The target is a putative redox protein, a regulator of disulfide bond formation, from Archaeoglobaceae.

Target sequence: MKVRKSVDCIGMFCPTPLFEARKAVEEVEVGEIVEVLADDPSAKKDIPEWAERAGHEVVDVKEDDGVFIIKIRRGV

Starting nanobody (VHH) binder, numbered sequentially along the chain: QLQLVESGGGLVQAGGSLRLSCTASGSTYSMGWFRQGPGKEREFVAWIDAVLDRIYYADSVKGRFTISRDNAKNTLYLQMNSLKSEDTAVYYCAADPTPYSPKVVWGKGTRVTVSS

Predicted complex (target, then binder):
Amino acid sequence: MKVRKSVDCIGMFCPTPLFEARKAVEEVEVGEIVEVLADDPSAKKDIPEWAERAGHEVVDVKEDDGVFIIKIRRGV
Amino acid sequence: QLQLVESGGGLVQAGGSLRLSCTASGSTYSMGWFRQGPGKEREFVAWIDAVLDRIYYADSVKGRFTISRDNAKNTLYLQMNSLKSEDTAVYYCAADPTPYSPKVVWGKGTRVTVSS
Repeated sequence: MKVRKSVDCIGMFCPTPLFEARKAVEEVEVGEIVEVLADDPSAKKDIPEWAERAGHEVVDVKEDDGVFIIKIRRGV
Repeated sequence: QLQLVESGGGLVQAGGSLRLSCTASGSTYSMGWFRQGPGKEREFVAWIDAVLDRIYYADSVKGRFTISRDNAKNTLYLQMNSLKSEDTAVYYCAADPTPYSPKVVWGKGTRVTVSS
């Protein structure tokens, strides 16, 4: 999958990573993918949930050494 | 287009309480409060996320501040109890005009001064 934009939220606590994810999704075109890196456990739940309820698609969620890598395709 | 008007700021002694209000001129979804203390960057205080149906608080205010809203009056509140000198700041209301907007609308702020 092509990532159009990657946002580094490592070291940030919710809701800040959520706000950064929202901003990044707005900055790409519909159908394009944003990658969000976060290590706050709340962000692991909140960012995917926000994306789906906001009309976007969570296309991948991975964890590597305590860092969550969340890929979101803009839907609207 | 959307305008936010804060009120309720003022001078209060440490340990006291204050209630801030923010009235919106149009449709709002998520809403919250941020603050900027002297010489500091604007920081998160409390947020009602209408997309997630969740409420967030900054750790520094948990248990002391309560965010709430009255949809019939299109008004957001912040009840601030057990105030400390470090709560001194300009408090800004913020709101999303749509459920999907990454960009919030800001009010002009209301000043809270907590004296020891």

All structures and changes in binding come from a computational model rather than from measurement.

## Mutant 1

When W to V at position 47 and Y to W at position 56 are introduced into the binder, the predicted complex is weaker. In the starting binder, W47 rests on the target's helical F19, while Y56 meets target P15 and hydrogen-bonds to target D46. The mutant cannot be placed reliably, but valine plausibly covers less of F19, and tryptophan lacks tyrosine's hydroxyl.

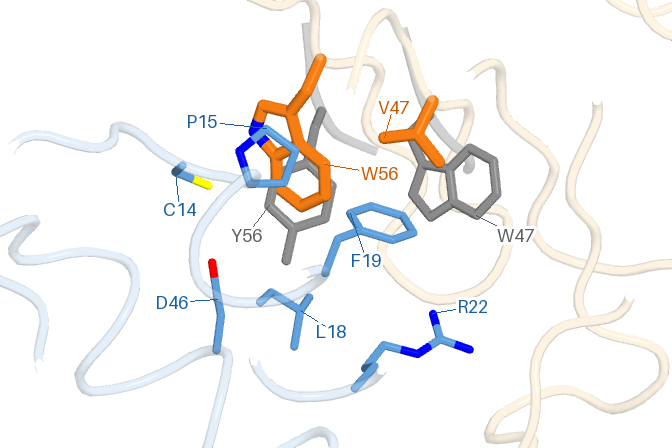
Y to W at position 56 and W to V at position 47, with old side chains gray, new ones orange, and target residues including P15, F19 and D46 blue. These views use one predicted model apiece and draw its polar contacts as dashes; the text goes by what most predictions agree on, which may be fewer bonds.

## Mutant 2

Binding is evaluated for W to V at position 47 and V to W at position 51, which together hurt predicted affinity. Binder W47 again gives up the ring that meets target F19. Binder V51 lies against the target's helical W50 and R53, with a backbone hydrogen bond to R53. Tryptophan may crowd that site, though there is no dependable structure to confirm it.

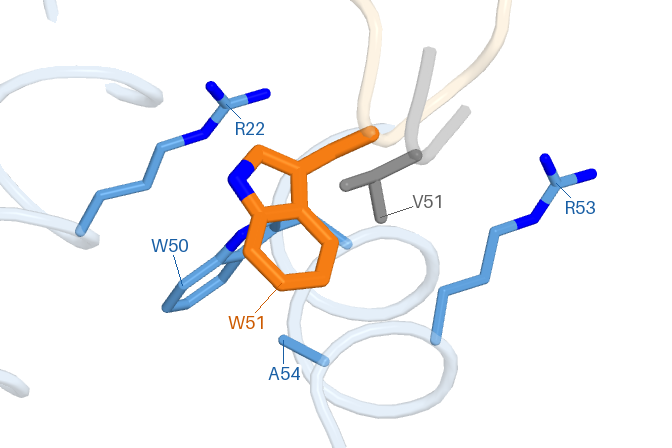
V to W at position 51, beside target W50, R53 and A54.

## Mutant 3

In the model, W to M at position 47 with R to Y at position 54 appears to compromise binding. Binder R54 forms a salt bridge with target D46, despite the like charge of target K45 nearby. Tyrosine cannot keep that bridge, and methionine offers target F19 no aromatic face. Either loss could matter, as the mutant's placement is uncertain.

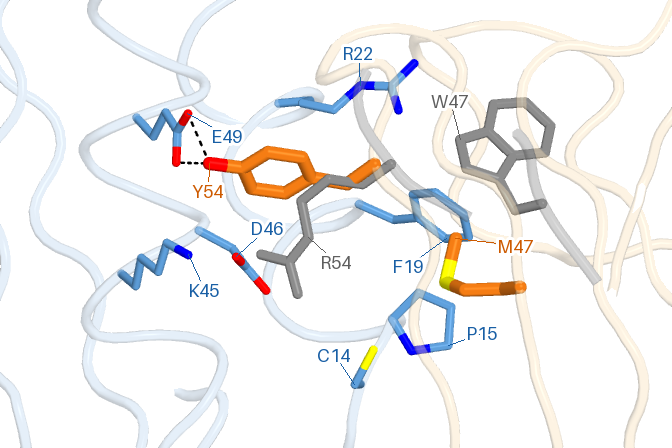
R to Y at position 54 and W to M at position 47, with target F19, K45 and D46.

## Mutant 4

The binder with K to P at position 103 and V to M at position 104 is expected to bind more avidly than the running best. Neither original residue holds a lasting contact. Binder P103 now leans on the target's helical E26, and M104 grazes target R22, which may usefully extend the interface. Both replacements carry forward.

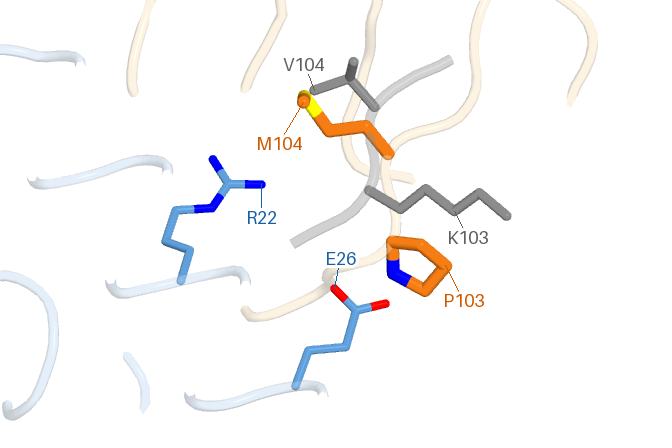
K to P at position 103 and V to M at position 104, near target R22 and E26.

## Mutant 5

With W to I at position 47 and V to A at position 51, the modelled interaction is severely undermined. No trustworthy pose emerges. Both side chains shrink, so a likely cause is thinner packing at two sites at once: target F19, and target W50 and R53.

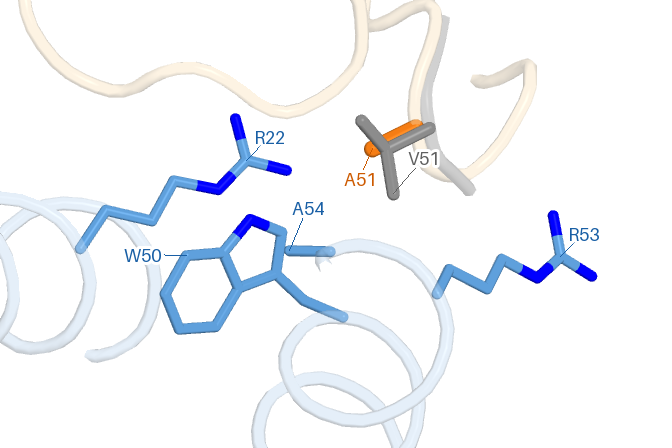
V to A at position 51, with target W50, R53 and A54.

## Mutant 6

The computed outcome of L to W at position 52 and P to N at position 102 is a less stable complex. Binder L52 packs against target E49 and W50, whereas tryptophan only brushes E49. As the binder shifts, position 102 leaves target R22 and E26 to meet W50 and hydrogen-bond to H56. Binder Y100, S101 and M104 gain contacts, but V51 loses its hold on target W50 and R53, apparently a poor exchange.

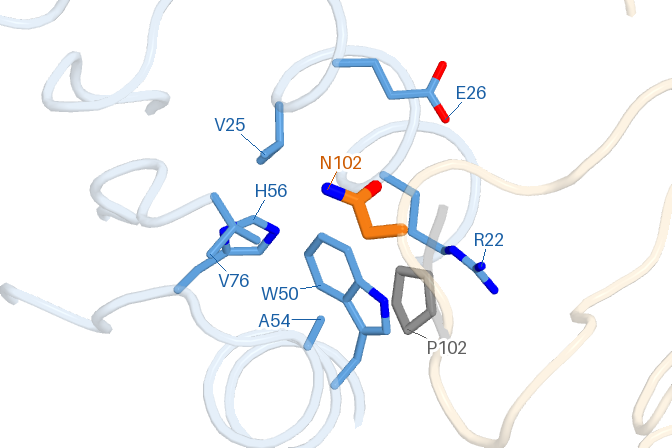
P to N at position 102, with the old binder laid onto the new pose near target R22, E26, W50 and H56.

## Mutant 7

When D to Y at position 96 and S to E at position 101 are introduced, the predicted complex is weaker. The salt bridge from binder D96 to target R22 gives way to tyrosine packing, and position 101 loses its light touch on that arginine. Binder D49 picks up a bridge to R22, which seems insufficient compensation.

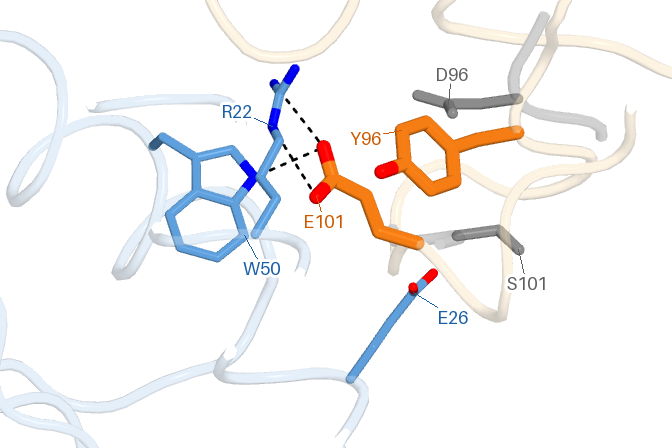
D to Y at position 96 and S to E at position 101, with target R22, E26 and W50.

## Mutant 8

Binding is evaluated for P to F at position 102 and P to E at position 103, which leave predicted affinity about the same. Binder F102 keeps the packing on target R22 and E26, adding contact with K23 and a backbone hydrogen bond to E26. Binder E103, however, puts a negative charge beside that same glutamate, where proline had packed. Gain and repulsion may cancel, and neither replacement is kept.

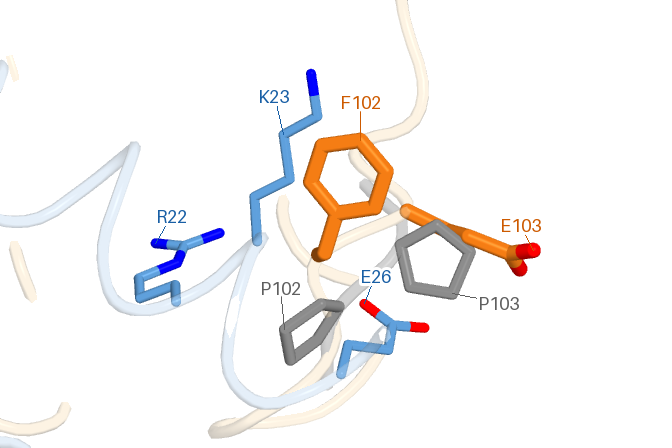
P to F at position 102 and P to E at position 103, beside target R22, K23 and E26.

## Mutant 9

By the calculation, L to N at position 52 with D to W at position 53 appears to compromise binding greatly. In the running best, L52 lies on target E49 and W50, while D53 skims target R53. A polar asparagine may pack poorly and tryptophan may be too bulky, but the mutant's geometry is too uncertain to tell.

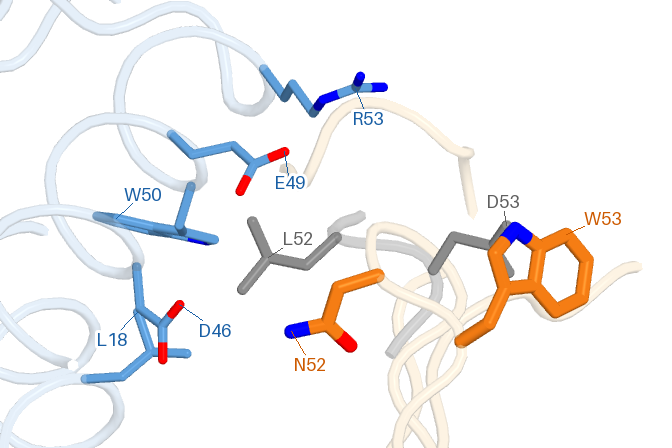
L to N at position 52 and D to W at position 53, with target E49, W50 and R53.

## Mutant 10

The binder with R to E at position 54 and Y to F at position 100 is expected to bind less avidly than the running best. Binder R54 bridges to both D46 and E49 of the target at this stage, whereas glutamate makes no stable contact. Either ring at position 100 rests on target A54, so charge reversal beside an acidic patch is the likelier cause.

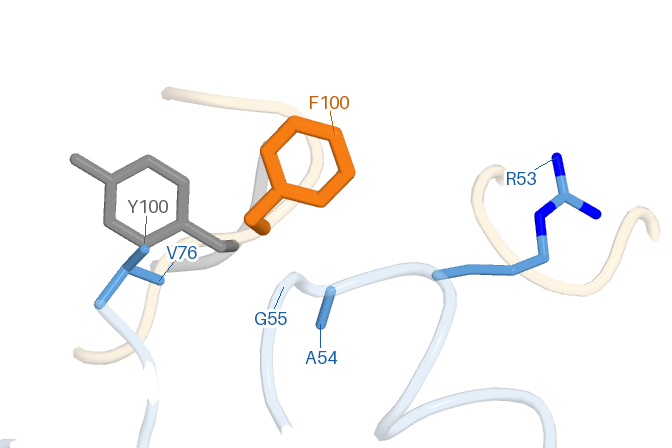
Y to F at position 100, near target R53 and A54.

## Mutant 11

Owing to V to E at position 51 and P to R at position 103, the modelled interaction is greatly reinforced. The pose shifts: binder position 51 releases target W50 and R53, and L52 leaves target E49 and W50. Binder R103 retains packing on target E26 and hydrogen-bonds to the backbone of target V76, although the positive target R74 is close.

Elsewhere, binder E41 gains a salt bridge to target K23, Y100 packs against and hydrogen-bonds to target E49, and R54 escapes the like charge of target K45. The benefit may therefore belong to the whole rearrangement. Both replacements carry forward.

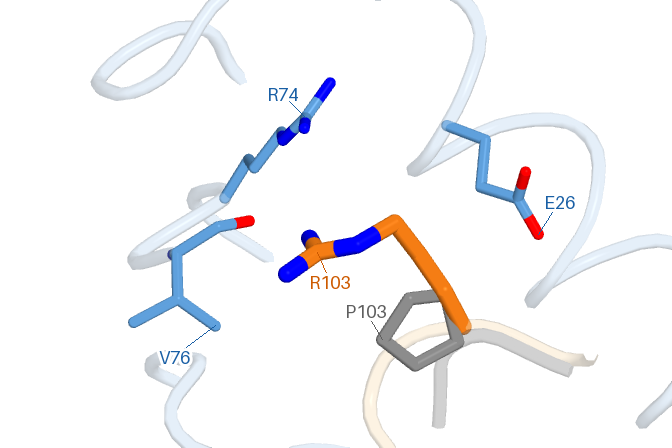
P to R at position 103, with the old binder laid onto the new pose beside target E26, R74 and V76.

## Mutant 12

The computed outcome of Y to A at position 56 and D to N at position 96 is a far less stable complex. In the running best, Y56 covers the target's loop residues C14 and P15, and D96 pairs with target R22. Removing both ring and charge plausibly costs two anchors, though the mutant has no reliable pose to inspect.

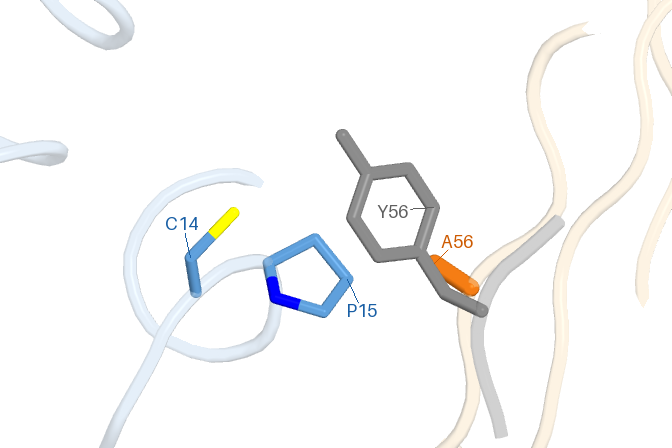
Y to A at position 56, beside target C14 and P15.

## Mutant 13

When W to Y at position 47 and Y to R at position 100 are introduced, the predicted complex is much weaker. Binder Y47 still meets target F19. Binder Y100 lies across target E49, W50 and R53 and hydrogen-bonds to E49, but arginine only grazes target E52, R53 and A54. Binder S101 also loses its backbone hydrogen bonds to target R22 and W50, suggesting that the ring at position 100 helps seat this loop.

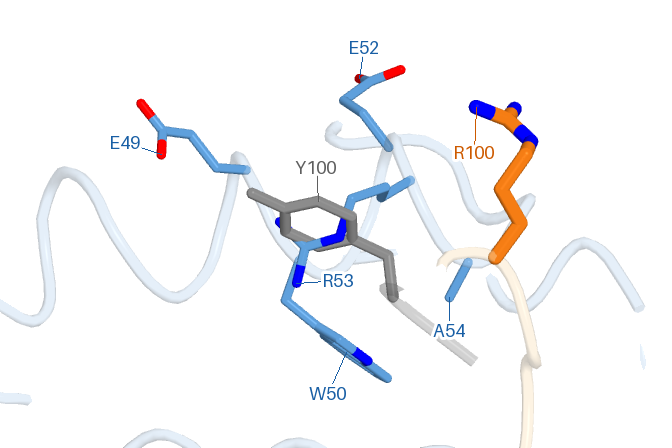
Y to R at position 100, with target E49, W50, E52, R53 and A54.

## Mutant 14

Binding is evaluated for L to K at position 52 and Y to F at position 100, which together help predicted affinity. Where leucine had no persistent contact, binder K52 forms a salt bridge with the target's helical D46. Binder F100 gives up the hydrogen bond to target E49 but keeps the packing on E49, W50 and R53, while binder P102 leaves target A54. The new charge pair probably outweighs these losses, and both replacements carry forward.

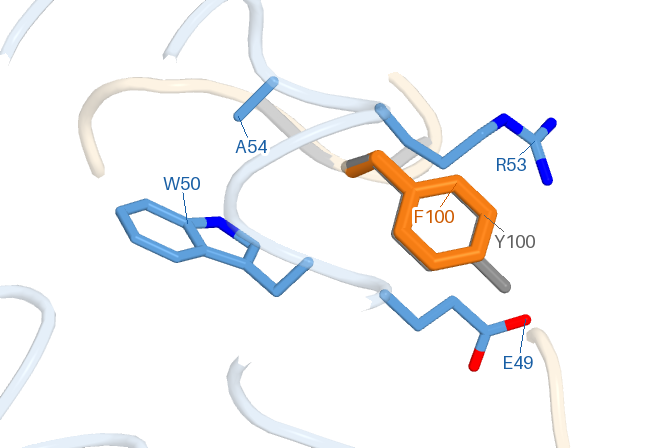
Y to F at position 100, beside target E49, W50 and R53.

## Mutant 15

In the model, F to A at position 100 with S to I at position 101 appears to compromise binding severely. The broad packing of binder F100 dwindles to a faint touch on target R53, and position 101 loses its backbone hydrogen bonds to target R22 and W50. Isoleucine has the same backbone groups as serine, so the loss suggests a displaced loop.

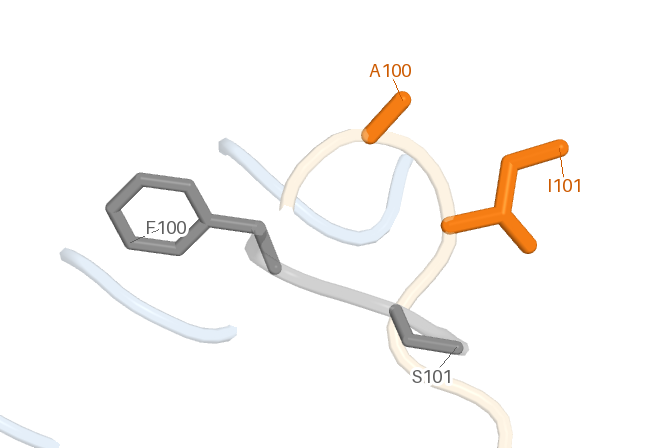
F to A at position 100 and S to I at position 101, with the old binder laid onto the new pose.

## Mutant 16

The binder with W to N at position 47 and Y to K at position 56 is expected to bind far less avidly than the running best. The original rings cover target F19, C14 and P15, a largely nonpolar surface. An amide and a charged amine presumably suit it poorly, although the model cannot settle how this mutant sits.

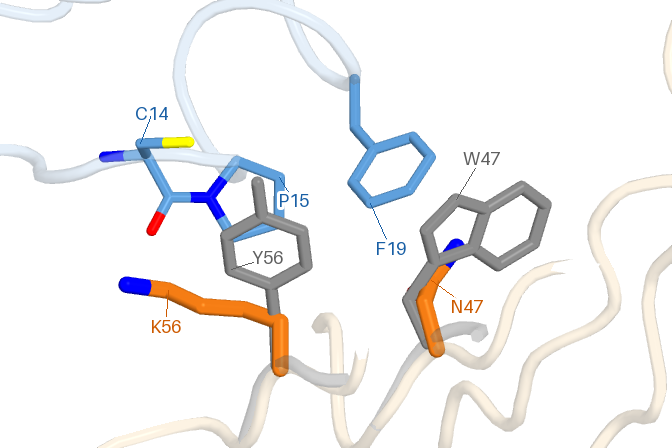
Y to K at position 56 and W to N at position 47, laid onto the earlier pose near target C14, P15 and F19.

## Mutant 17

With W to Y at position 47 and D to E at position 96, the modelled interaction is undermined. Binder Y47 still packs against target F19, and E96 still bridges to target R22, so the contacts do not explain the decline. Ring size or the reach of the acid may matter.

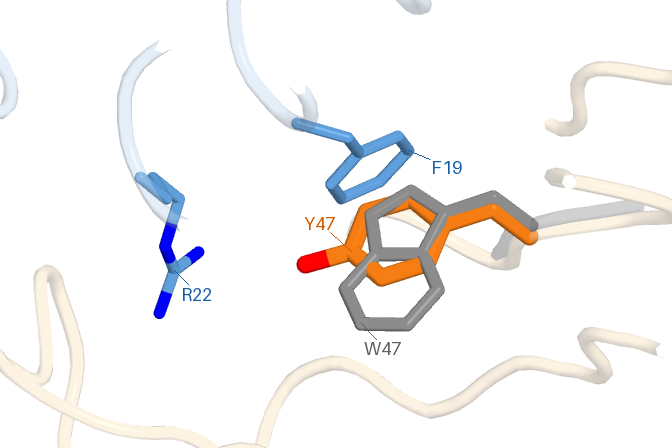
W to Y at position 47, with target F19 and R22.

## Mutant 18

The computed outcome of D to W at position 96 and F to Q at position 100 is a strongly destabilized complex. The binder gives up the charge that pairs with target R22 and the ring that spans target E49, W50 and R53. Both losses are plausible causes, but the new contacts cannot be assigned with confidence.

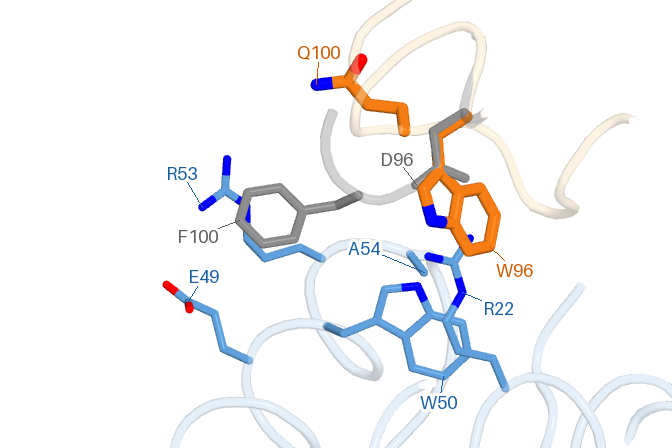
F to Q at position 100 and D to W at position 96, laid onto the earlier pose near target R22, E49, W50 and R53.

## Mutant 19

When F to G at position 100 and P to F at position 102 are introduced, the predicted complex is much weaker. Binder G100 merely skims target R53 and A54. Binder F102 extends beyond proline's contact with target V76 to V25, E26, W50, H56 and R74. Binder E51 and R103 gain salt bridges to target R53 and E26 respectively, but R103 loses its packing and its hydrogen bond to V76. The additions apparently cannot repay those losses and the missing ring at position 100.

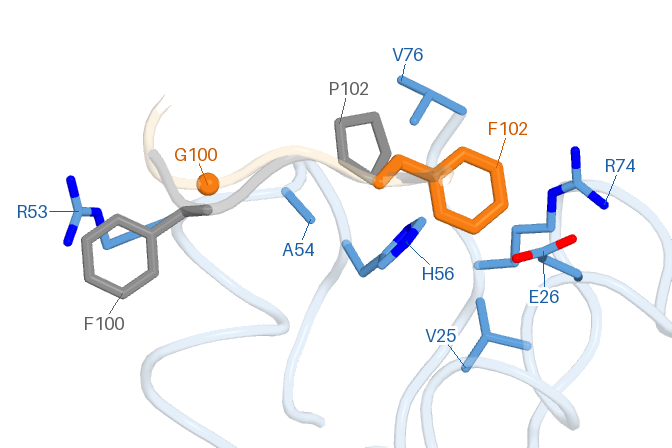
P to F at position 102 and F to G at position 100, with target E26, R53, H56 and V76.

## What the target favors

The best design overall is mutant 14: QLQLVESGGGLVQAGGSLRLSCTASGSTYSMGWFRQGPGKEREFVAWIDAEKDRIYYADSVKGRFTISRDNAKNTLYLQMNSLKSEDTAVYYCAADPTPFSPRMVWGKGTRVTVSS

It differs from the start by V to E at position 51, L to K at position 52, Y to F at position 100, K to R at position 103 and V to M at position 104. Its interface is modelled with confidence, and its predicted binding is far stronger than the start's.

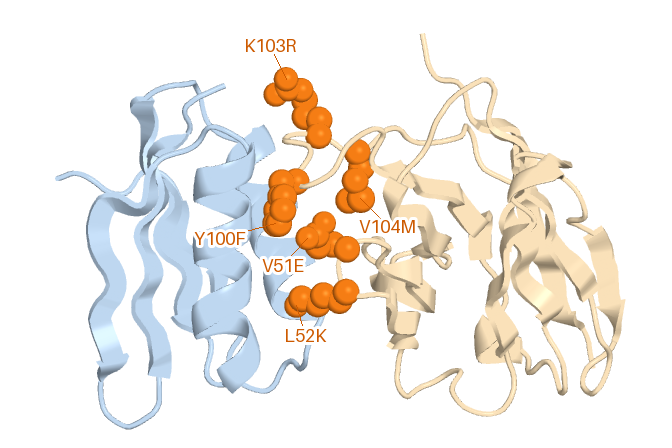
The whole final complex, with the target pale blue, the binder pale orange and side chains that differ from the start as orange spheres.

The predictions favor aromatic cover on two target patches. Binder F34, F44, W47 and Y56 cover the one formed by target C14, P15 and F19, while binder F100 lies across target E49, W50 and R53. Complementary charges accompany them: binder D96 with target R22, E41 with target K23, and K52 with target D46. The binder loop after F100 supplies backbone hydrogen bonds from the small S101, packing from P102 and M104, and the long R103 reaching the backbone of target V76.

Because the replacements come in pairs, individual contributions remain inferences. Still, the predictions argue against shrinking W47, removing the rings at positions 56 and 100, or replacing D96. They also caution against accepting new contacts elsewhere at the expense of these apparent anchors.